# Mutating a minibinder against a DUF5076 domain-containing protein

The starting design was a 75-residue minibinder that lay against a DUF5076 domain-containing protein from Alphaproteobacteria, using one strand and two helices.

Target sequence: MAAFEPLEPPPSTATGGGTEILRGVVIEGALHISLRRAFDDPQAWGMVLADLTRHVARIYKTENNTPEDRTIERIRNLYDAEMDAPTDLGTTQMRS

Starting binder: SLDYYAEIEPGGGDGGPSAFLMRVLMQLPNDPEEAIRILDAALAEVEAKGDTSPAAVALLKHLRLIKREYEEELQ

Modelled complex:
């Protein structure tokens, strides 16, 4: 089993600070997430998810030459399917 | 401020339907024909279990959705 290897912080944090809101780790297929509810309006998470989706699509274009709109479509289709019929609801626990 | 943890399958062995789906996705190559073969094997495994829980039904539905999208790439 490989040791946990975290991502480096975004370079902008060196000069701008910021609030870490999400750290996700996949362990044998299971998603483990640390979250900070940083926003009073949950629609801010909609922007976070949209930005993440678009940047992921850019990576697949760069690495695999897959059209970005095709990647976005595939991501959105599975996202909608999971929201409609979840395969696992998971648990959420407050950290003390 | 207060922070939270969310887990799809806390501490379990194989992690259940969601972890299975993610493990299948992690195996899929950028080759539609090979992806379909892997998805067919996964579907056969899930169908053989005969699990009728809502999560297992969703797993089959999502695997079929993914397979359909790869099949469309071959047309």
């Amino acid at each position: 089993m490989a040791a946990f290897e975290p991502l480096e912080p975004p370079p902008s944090t060196a000069t701008g600070g910021g609030t870490e809101i999400l750290r996700g780790v996949v362990i044998e297929g299971a998603l483990h997430i640390s979250l900070r509810r940083a926003f009073d309006d949950p629609q801010a998470w909609g922007m976070v998810l949209a930005d993440l989706t678009r940047h992921v699509a850019r990576i697949y274009k760069t690495e695999n030459n897959t059209p970005e709109d095709r990647t976005i479509e595939r991501i959105r289709n599975l996202y909608d399917a999971e929201m409609d019929a979840p395969t696992d609801l998971g648990t959420t626990q407050m950290r003390s | 401020s207060l922070d939270y943890y969310a887990e799809i399958e806390p501490g379990g062995g194989d992690g259940g339907p969601s972890a299975f789906l993610m493990r299948v996705l992690m195996q899929l190559p950028n080759d539609p024909e090979e992806a379909i073969r892997i998805l067919d094997a996964a579907l056969a495994e899930v169908e053989a279990k005969g699990d009728t829980s809502p999560a297992a039904v969703a797993l089959l539905k999502h695997l079929r959705l993914i397979k359909r999208e790869y099949e469309e790439e071959l047309q």

The binder's strand, Tyr4 to Glu7, ran between two target strands, pairing its backbone with Ile33 and Leu35 on one side and Thr91 and Gln93 on the other. Its first helix reached the target's Val26, Glu28, Gly29, Thr87 and Asp88, while its third followed the target helix from Arg70 to Asp84.

All structures and binding outcomes here are predictions from modeled interfaces, not measurements.

## Round 1: L2P/D3L/G16N

For L2P/D3L/G16N, predicted binding was higher than for the starting design, making this the running best. Pro2 kept the contact with the target's Met94. Leu3 gave up aspartate's salt bridge to target Arg36 but settled against Ser34 and Arg95, whose long side chain offers some nonpolar surface. Asn16 hydrogen-bonded to target Asp88, where glycine had made no lasting contact. The credit could not be divided among the mutations.

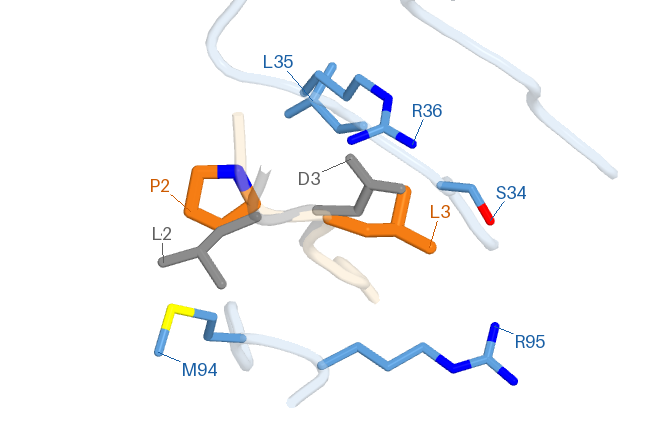
D3L and L2P near target Ser34, Arg36, Met94 and Arg95, with old side chains gray, new ones orange and target residues blue. Each close-up shows one of several predicted models, with close polar atoms joined by dashes; a bond that most other predictions lack is treated as absent in the text.

## Round 2: A6L/E7D

With A6L/E7D installed, the model predicted an inferior binder, and the pair was dropped. The strand slid by two residues: position 6 paired with the target's Leu35 instead of Ile33, and position 7 with Gln93 instead of Thr91. Asp7 gained a salt bridge to target Arg95, but the binder's first three residues lost contacts. Possibly leucine was too bulky for alanine's original place.

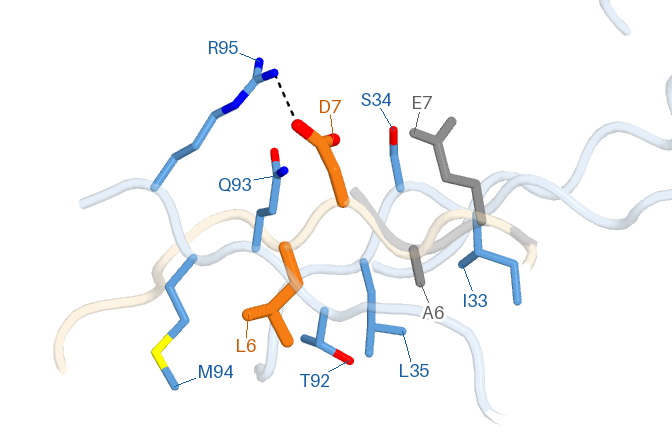
A6L/E7D near target Ile33, Leu35, Gln93 and Arg95, with the old binder laid onto the new pose.

## Round 3: L3I/L21P/L25S

The predicted effect of L3I/L21P/L25S on binding was severely detrimental, and the set was discarded. No reliable complex emerged, so there were no new contacts to read. Leu3 had rested against the target's Ser34 and Arg95, while Leu21 and Leu25 had only grazed Thr87 and Leu78, respectively. Putting proline and serine in place of helical leucines may have undermined the binder's own fold.

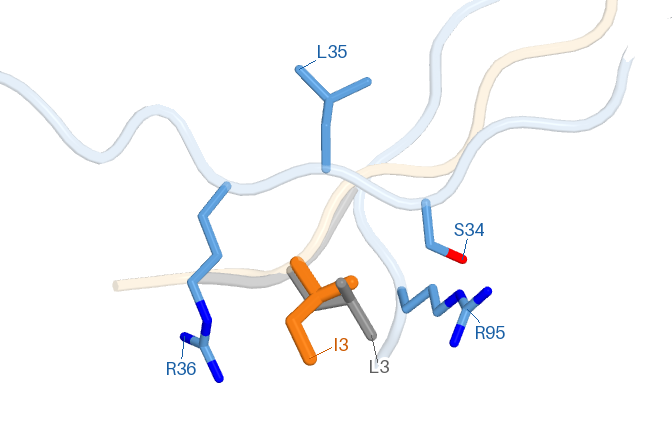
L3I beside target Ser34, Arg36 and Arg95.

## Round 4: S18I/E69D

For S18I/E69D, computed binding was far lower, so neither mutation stayed. The model could not place the binder with any certainty. Ser18 had sat against the target's Thr87 and Asp88, where branched isoleucine might not fit, and Glu69 had hydrogen-bonded to target Asn77. Either mutation could have been responsible.

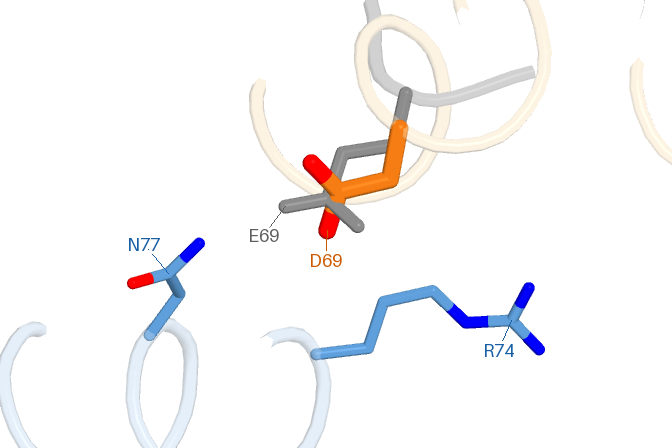
E69D beside target Arg74 and Asn77.

## Round 5: L3F

L3F was predicted to give a poorer binder, and leucine stayed. Phe3 kept the backbone hydrogen bond and side-chain contact with the target's Arg95 but lost Ser34, and the binder's Ala19 came away from target Ala30. A flat ring apparently suited this spot less well than leucine did.

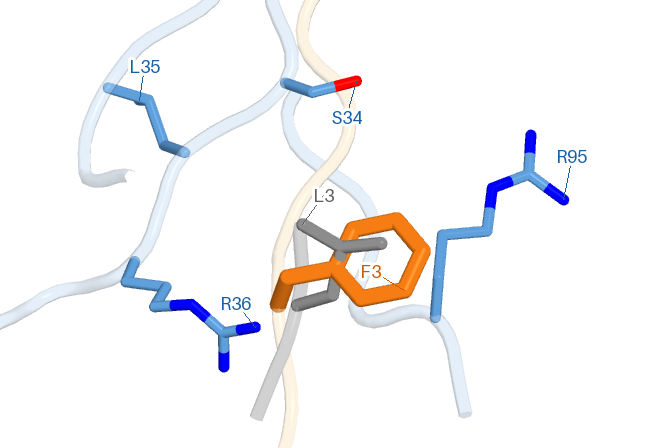
L3F beside target Ser34 and Arg95.

## Round 6: I8P

The modeled effect of I8P on binding was favorable, and it joined the running best. Isoleucine had touched the target's Ala30, whereas proline touched both Ala30 and His32. The binder's Glu7 also gained a hydrogen bond to His32, and its Ala19 reached target Gly29, although Met26 lost target Val26. Proline restricts the backbone, so it plausibly held the end of the strand in a useful shape.

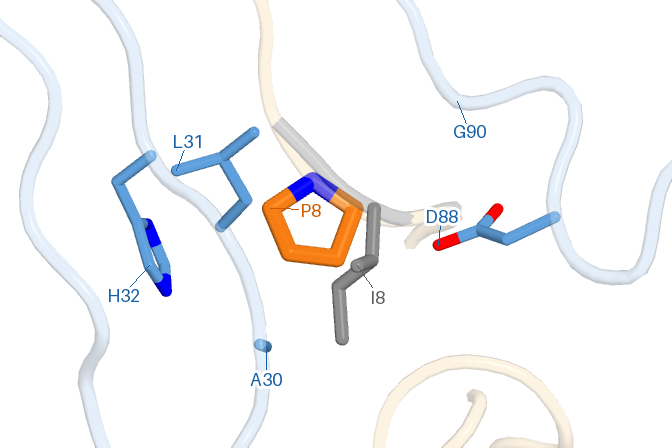
I8P beside target Ala30 and His32.

## Round 7: S1Y

For S1Y, predicted binding held about steady, and serine was retained. Tyr1 preserved the backbone hydrogen bond to the target's Arg36, spread across Arg37, Ala38 and Phe39, and hydrogen-bonded to Asp40. The contacts did not explain why this wider footprint brought no benefit.

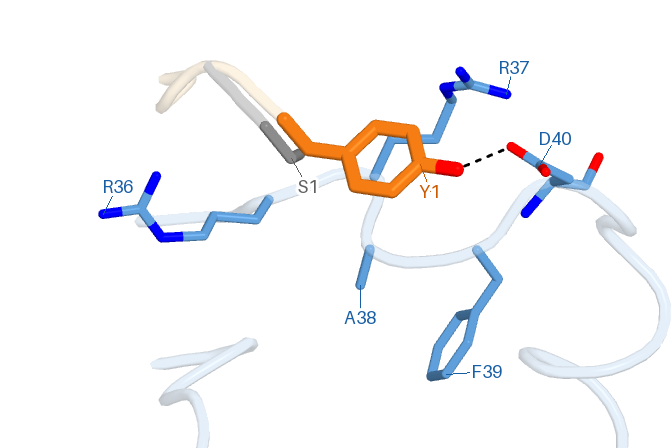
S1Y beside the target stretch from Arg36 to Asp40.

## Round 8: P8W/M22Q/E73Y

With P8W/M22Q/E73Y installed, the expected result was a much weaker binder, and all three were rejected. The bound position became uncertain. Tryptophan replaced the compact proline at the target's Ala30 and His32, glutamine made the contact with Gly29 more polar, and tyrosine removed the charge that had paired with Arg74. Any of these could have hurt.

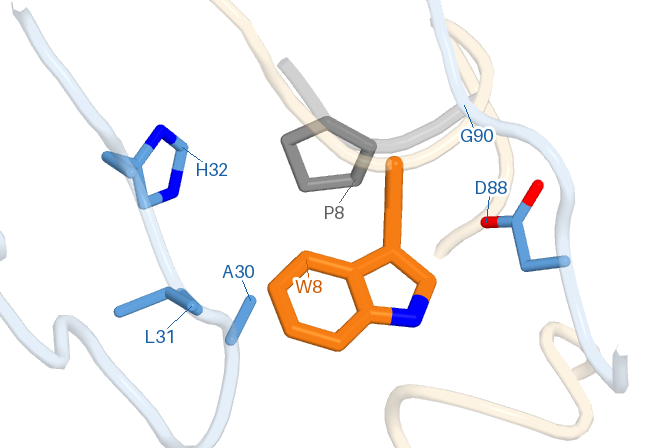
P8W beside target Ala30 and His32.

## Round 9: A6Q/E9K/A19N

The computed effect of A6Q/E9K/A19N on binding was strongly unfavorable, leaving the running best unchanged. No trustworthy arrangement was found. Ala6 had paired with the target's Ile33, and Ala19 had touched Gly29 and Ala30, so larger polar groups may have crowded both sites. Lys9 removed a negative charge near target Asp88, which looked helpful on paper but did not rescue the combination.

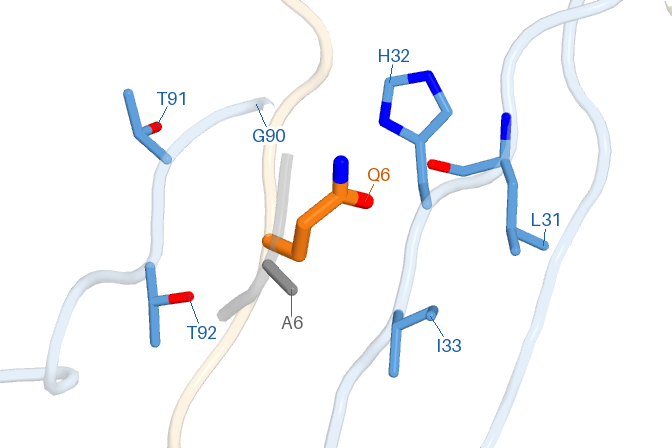
A6Q among target His32, Ile33, Thr91 and Thr92.

## Round 10: N16Y/S18H

For N16Y/S18H, modeled binding was lower, and the pair was set aside. Tyr16 lost asparagine's hydrogen bond to the target's Asp88 and found no stable replacement. His18 still touched target Thr87 and Asp88, but the binder's Tyr5 and Glu7 lost hydrogen bonds to Arg95 and His32. The larger side chains may have nudged the binder out of position.

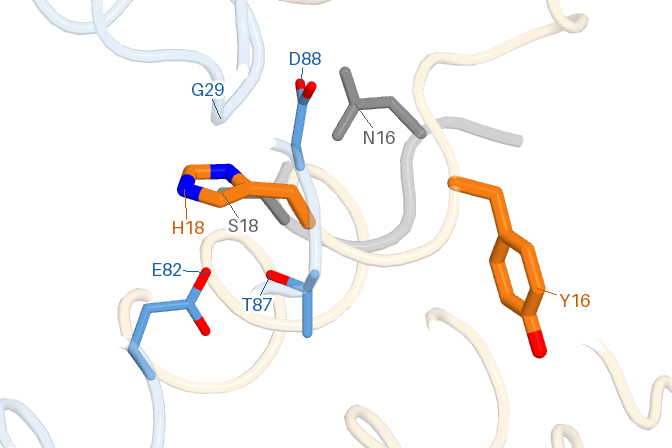
S18H and N16Y near target Thr87 and Asp88.

## Round 11: Y4F/Y5G/K61R

Y4F/Y5G/K61R was expected to make an inferior binder and was not kept. Phe4 retained the backbone pairing with the target's Leu35, and Arg61 retained the salt bridge to Asp84. Gly5 still paired with target Gln93 but lost tyrosine's contacts with Ser34 and Arg95. That loss, along with glycine's flexibility, was the likeliest cause, though it was not tested alone.

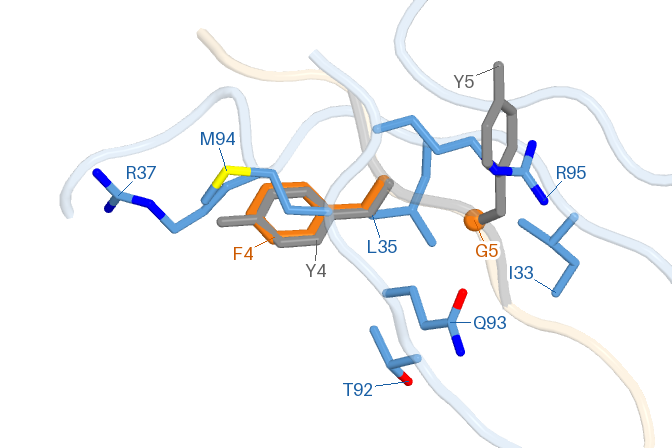
Y4F and Y5G near target Leu35, Gln93, Met94 and Arg95.

## Round 12: E9S/S18A

The predicted effect of E9S/S18A on binding was beneficial, and both were carried forward. Glu9 had held a negative charge close to the target's Asp88. Ser9 removed that repulsion, kept the backbone hydrogen bond, and added side-chain hydrogen bonds to Asp88 and the backbone of target Gly90. Ala18, a good helix former, maintained the contacts with target Thr87 and Asp88. The visible gains were at position 9, but either mutation may have contributed.

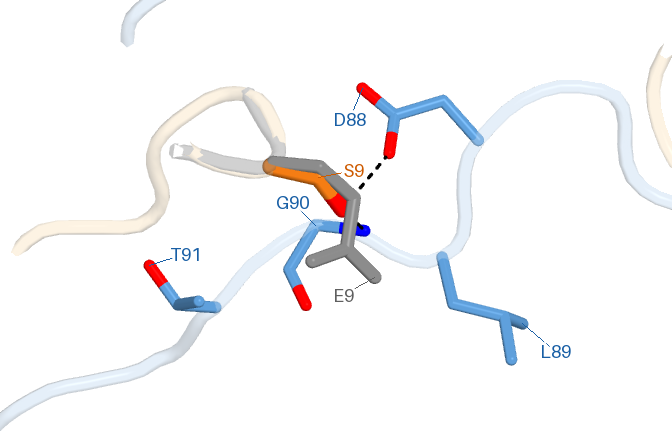
E9S beside target Asp88 and Gly90.

## Round 13: A19V/E69S

For A19V/E69S, computed binding was higher, and this became the running best. Val19 met the target's Gly29 and Ala30 as alanine had, with more nonpolar surface. Ser69 traded glutamate's salt bridge to target Arg70 and hydrogen bond to Asn77 for a backbone hydrogen bond to Arg70 and a side-chain one to Arg74. The binder's Glu72 took over the Arg70 salt bridge, which may have offset the loss.

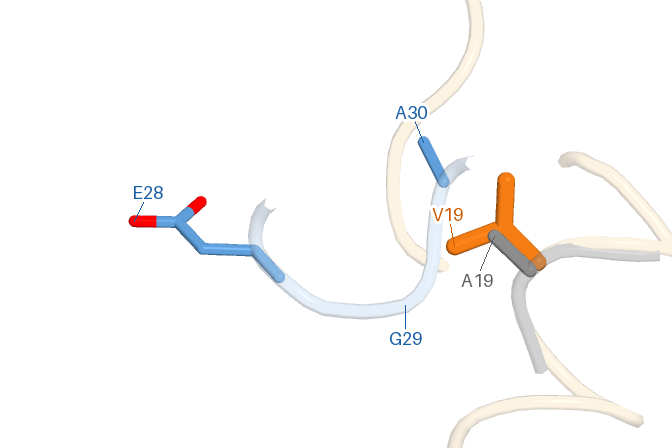
A19V beside target Glu28, Gly29 and Ala30.

## Round 14: L21F

With L21F installed, the prediction was a weaker binder, so leucine remained. Leu21 had only brushed the target's Thr87, while Phe21 reached Leu78. However, the binder's Leu65 lost target Asn77, and Ser69 lost its hydrogen bond to Arg74. The ring may have made its new contact by displacing the third helix.

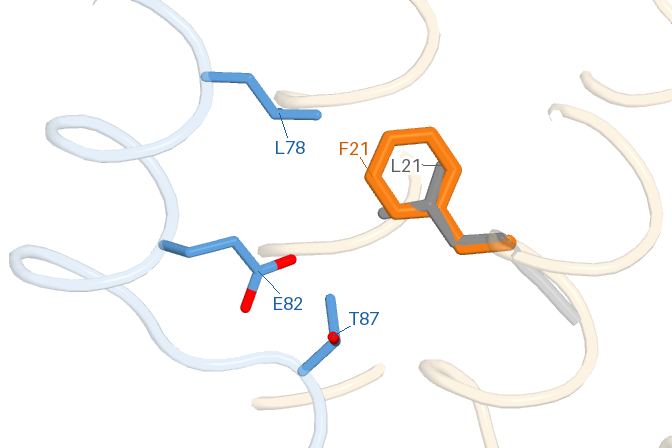
L21F near target Leu78, Glu82 and Thr87.

## Round 15: Y4L/S9K

The modeled effect of Y4L/S9K on binding was highly detrimental, and both were dropped. Leu4 kept tyrosine's partners, the target's Leu35, Thr92 and Met94. Lys9 lost serine's side-chain hydrogen bonds and formed no salt bridge with target Asp88. The binder's Leu3 and Glu7 also lost side-chain contacts, suggesting that the strand sat less snugly.

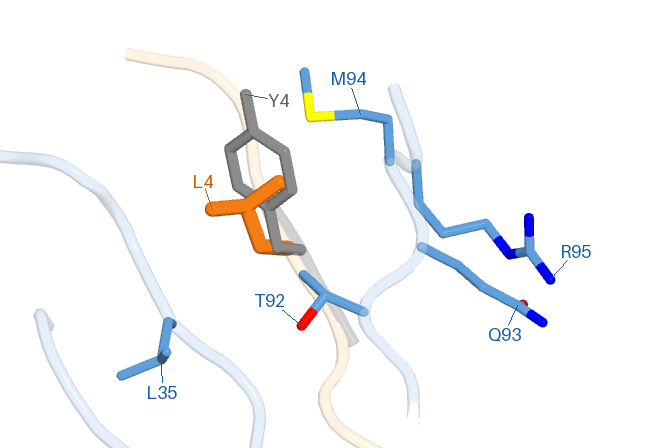
Y4L beside target Leu35, Thr92 and Met94.

## Round 16: Y5W/E7L

For Y5W/E7L, expected binding was essentially unchanged, and the running best stood. Trp5 still lay against the target's Arg95 but left Ser34, while Leu7 touched His32 without glutamate's hydrogen bond. Both kept their backbone pairing, which perhaps mattered more than the exact side chains.

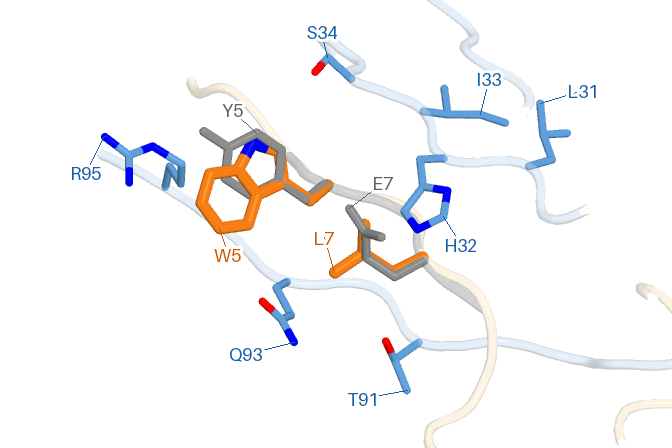
Y5W and E7L near target His32, Ser34, Thr91 and Arg95.

## Round 17: L3K/L21I

L3K/L21I was predicted to yield an inferior binder and was discarded. Lys3 gave up leucine's side-chain contacts with the target's Ser34 and Arg95 and brought a positive charge close to Arg36, a likely source of repulsion. Ile21 made fuller contact with target Thr87, but the binder's Ala55 lost that residue and Ala18 lost Asp88.

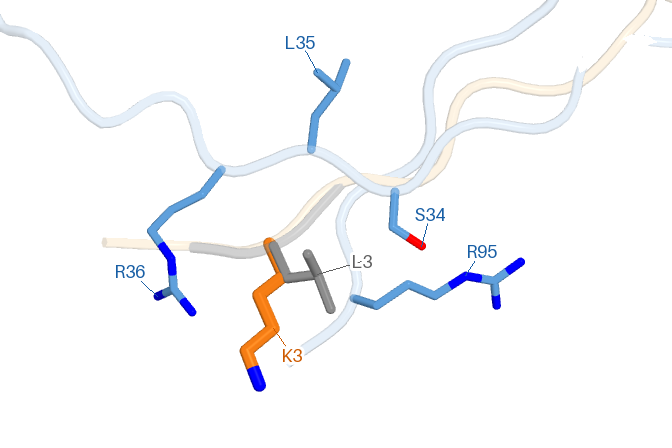
L3K beside target Ser34, Arg36 and Arg95.

## Round 18: A55N

The computed effect of A55N on binding was roughly neutral, and alanine stayed. Asn55 touched the target's Thr87 just as alanine had, adding no hydrogen bond. The binder's Ala58 gained contact with Thr87, while Glu7 and Pro8 lost interactions with target His32.

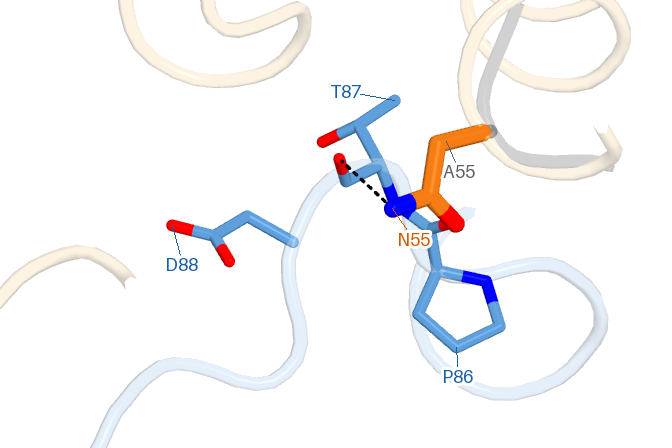
A55N beside target Pro86, Thr87 and Asp88.

## What this target wants from a binder

The overall best came from round 13. It carried L2P/D3L/I8P/E9S/G16N/S18A/A19V/E69S and was predicted to bind far better than the start, with a confidently modeled interface.

Final binder: SPLYYAEPSPGGGDGNPAVFLMRVLMQLPNDPEEAIRILDAALAEVEAKGDTSPAAVALLKHLRLIKRSYEEELQ

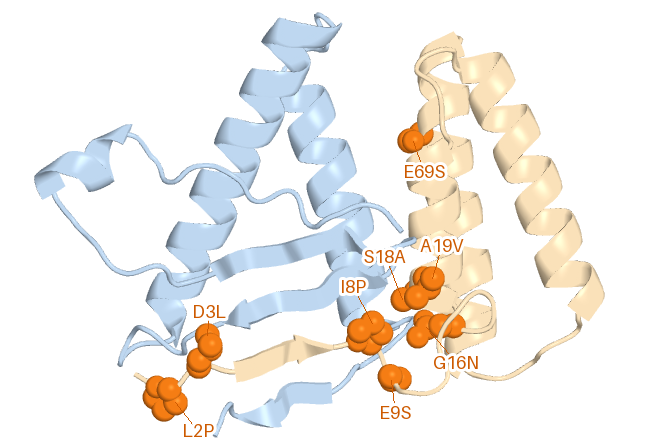
The final complex, with the target pale blue, the binder pale orange and side chains that differ from the start as orange spheres.

The predictions favored a binder strand held in its original register between the target's strands. That meant leucine at position 3, large side chains at 4 and 5, alanine at 6 and proline at 8, beside the target's Ala30 and His32. Positions 1, 7 and 55 tolerated the substitutions tried.

Around the target's Asp88, the favored designs used small neutral residues: Ser9 and Asn16 for hydrogen bonds, and Ala18 for close contact. Val19 covered the target's Gly29 and Ala30. Along the target helix, the binder's His62, Leu65 and Ile66 surrounded Leu78, flanked by Lys61 pairing with Asp84, Ser69 bonding to Arg74, and Glu72 and Glu73 pairing with Arg70. Several of these were never varied, so their individual importance remained untested.

Phenylalanine at binder position 3 or 21 was disfavored on its own. Larger residues at 6 or 18, lysine at 3 or 9, glycine at 5, tryptophan at 8 and proline at 21 appeared only in losing combinations, so the predictions argued against them less firmly.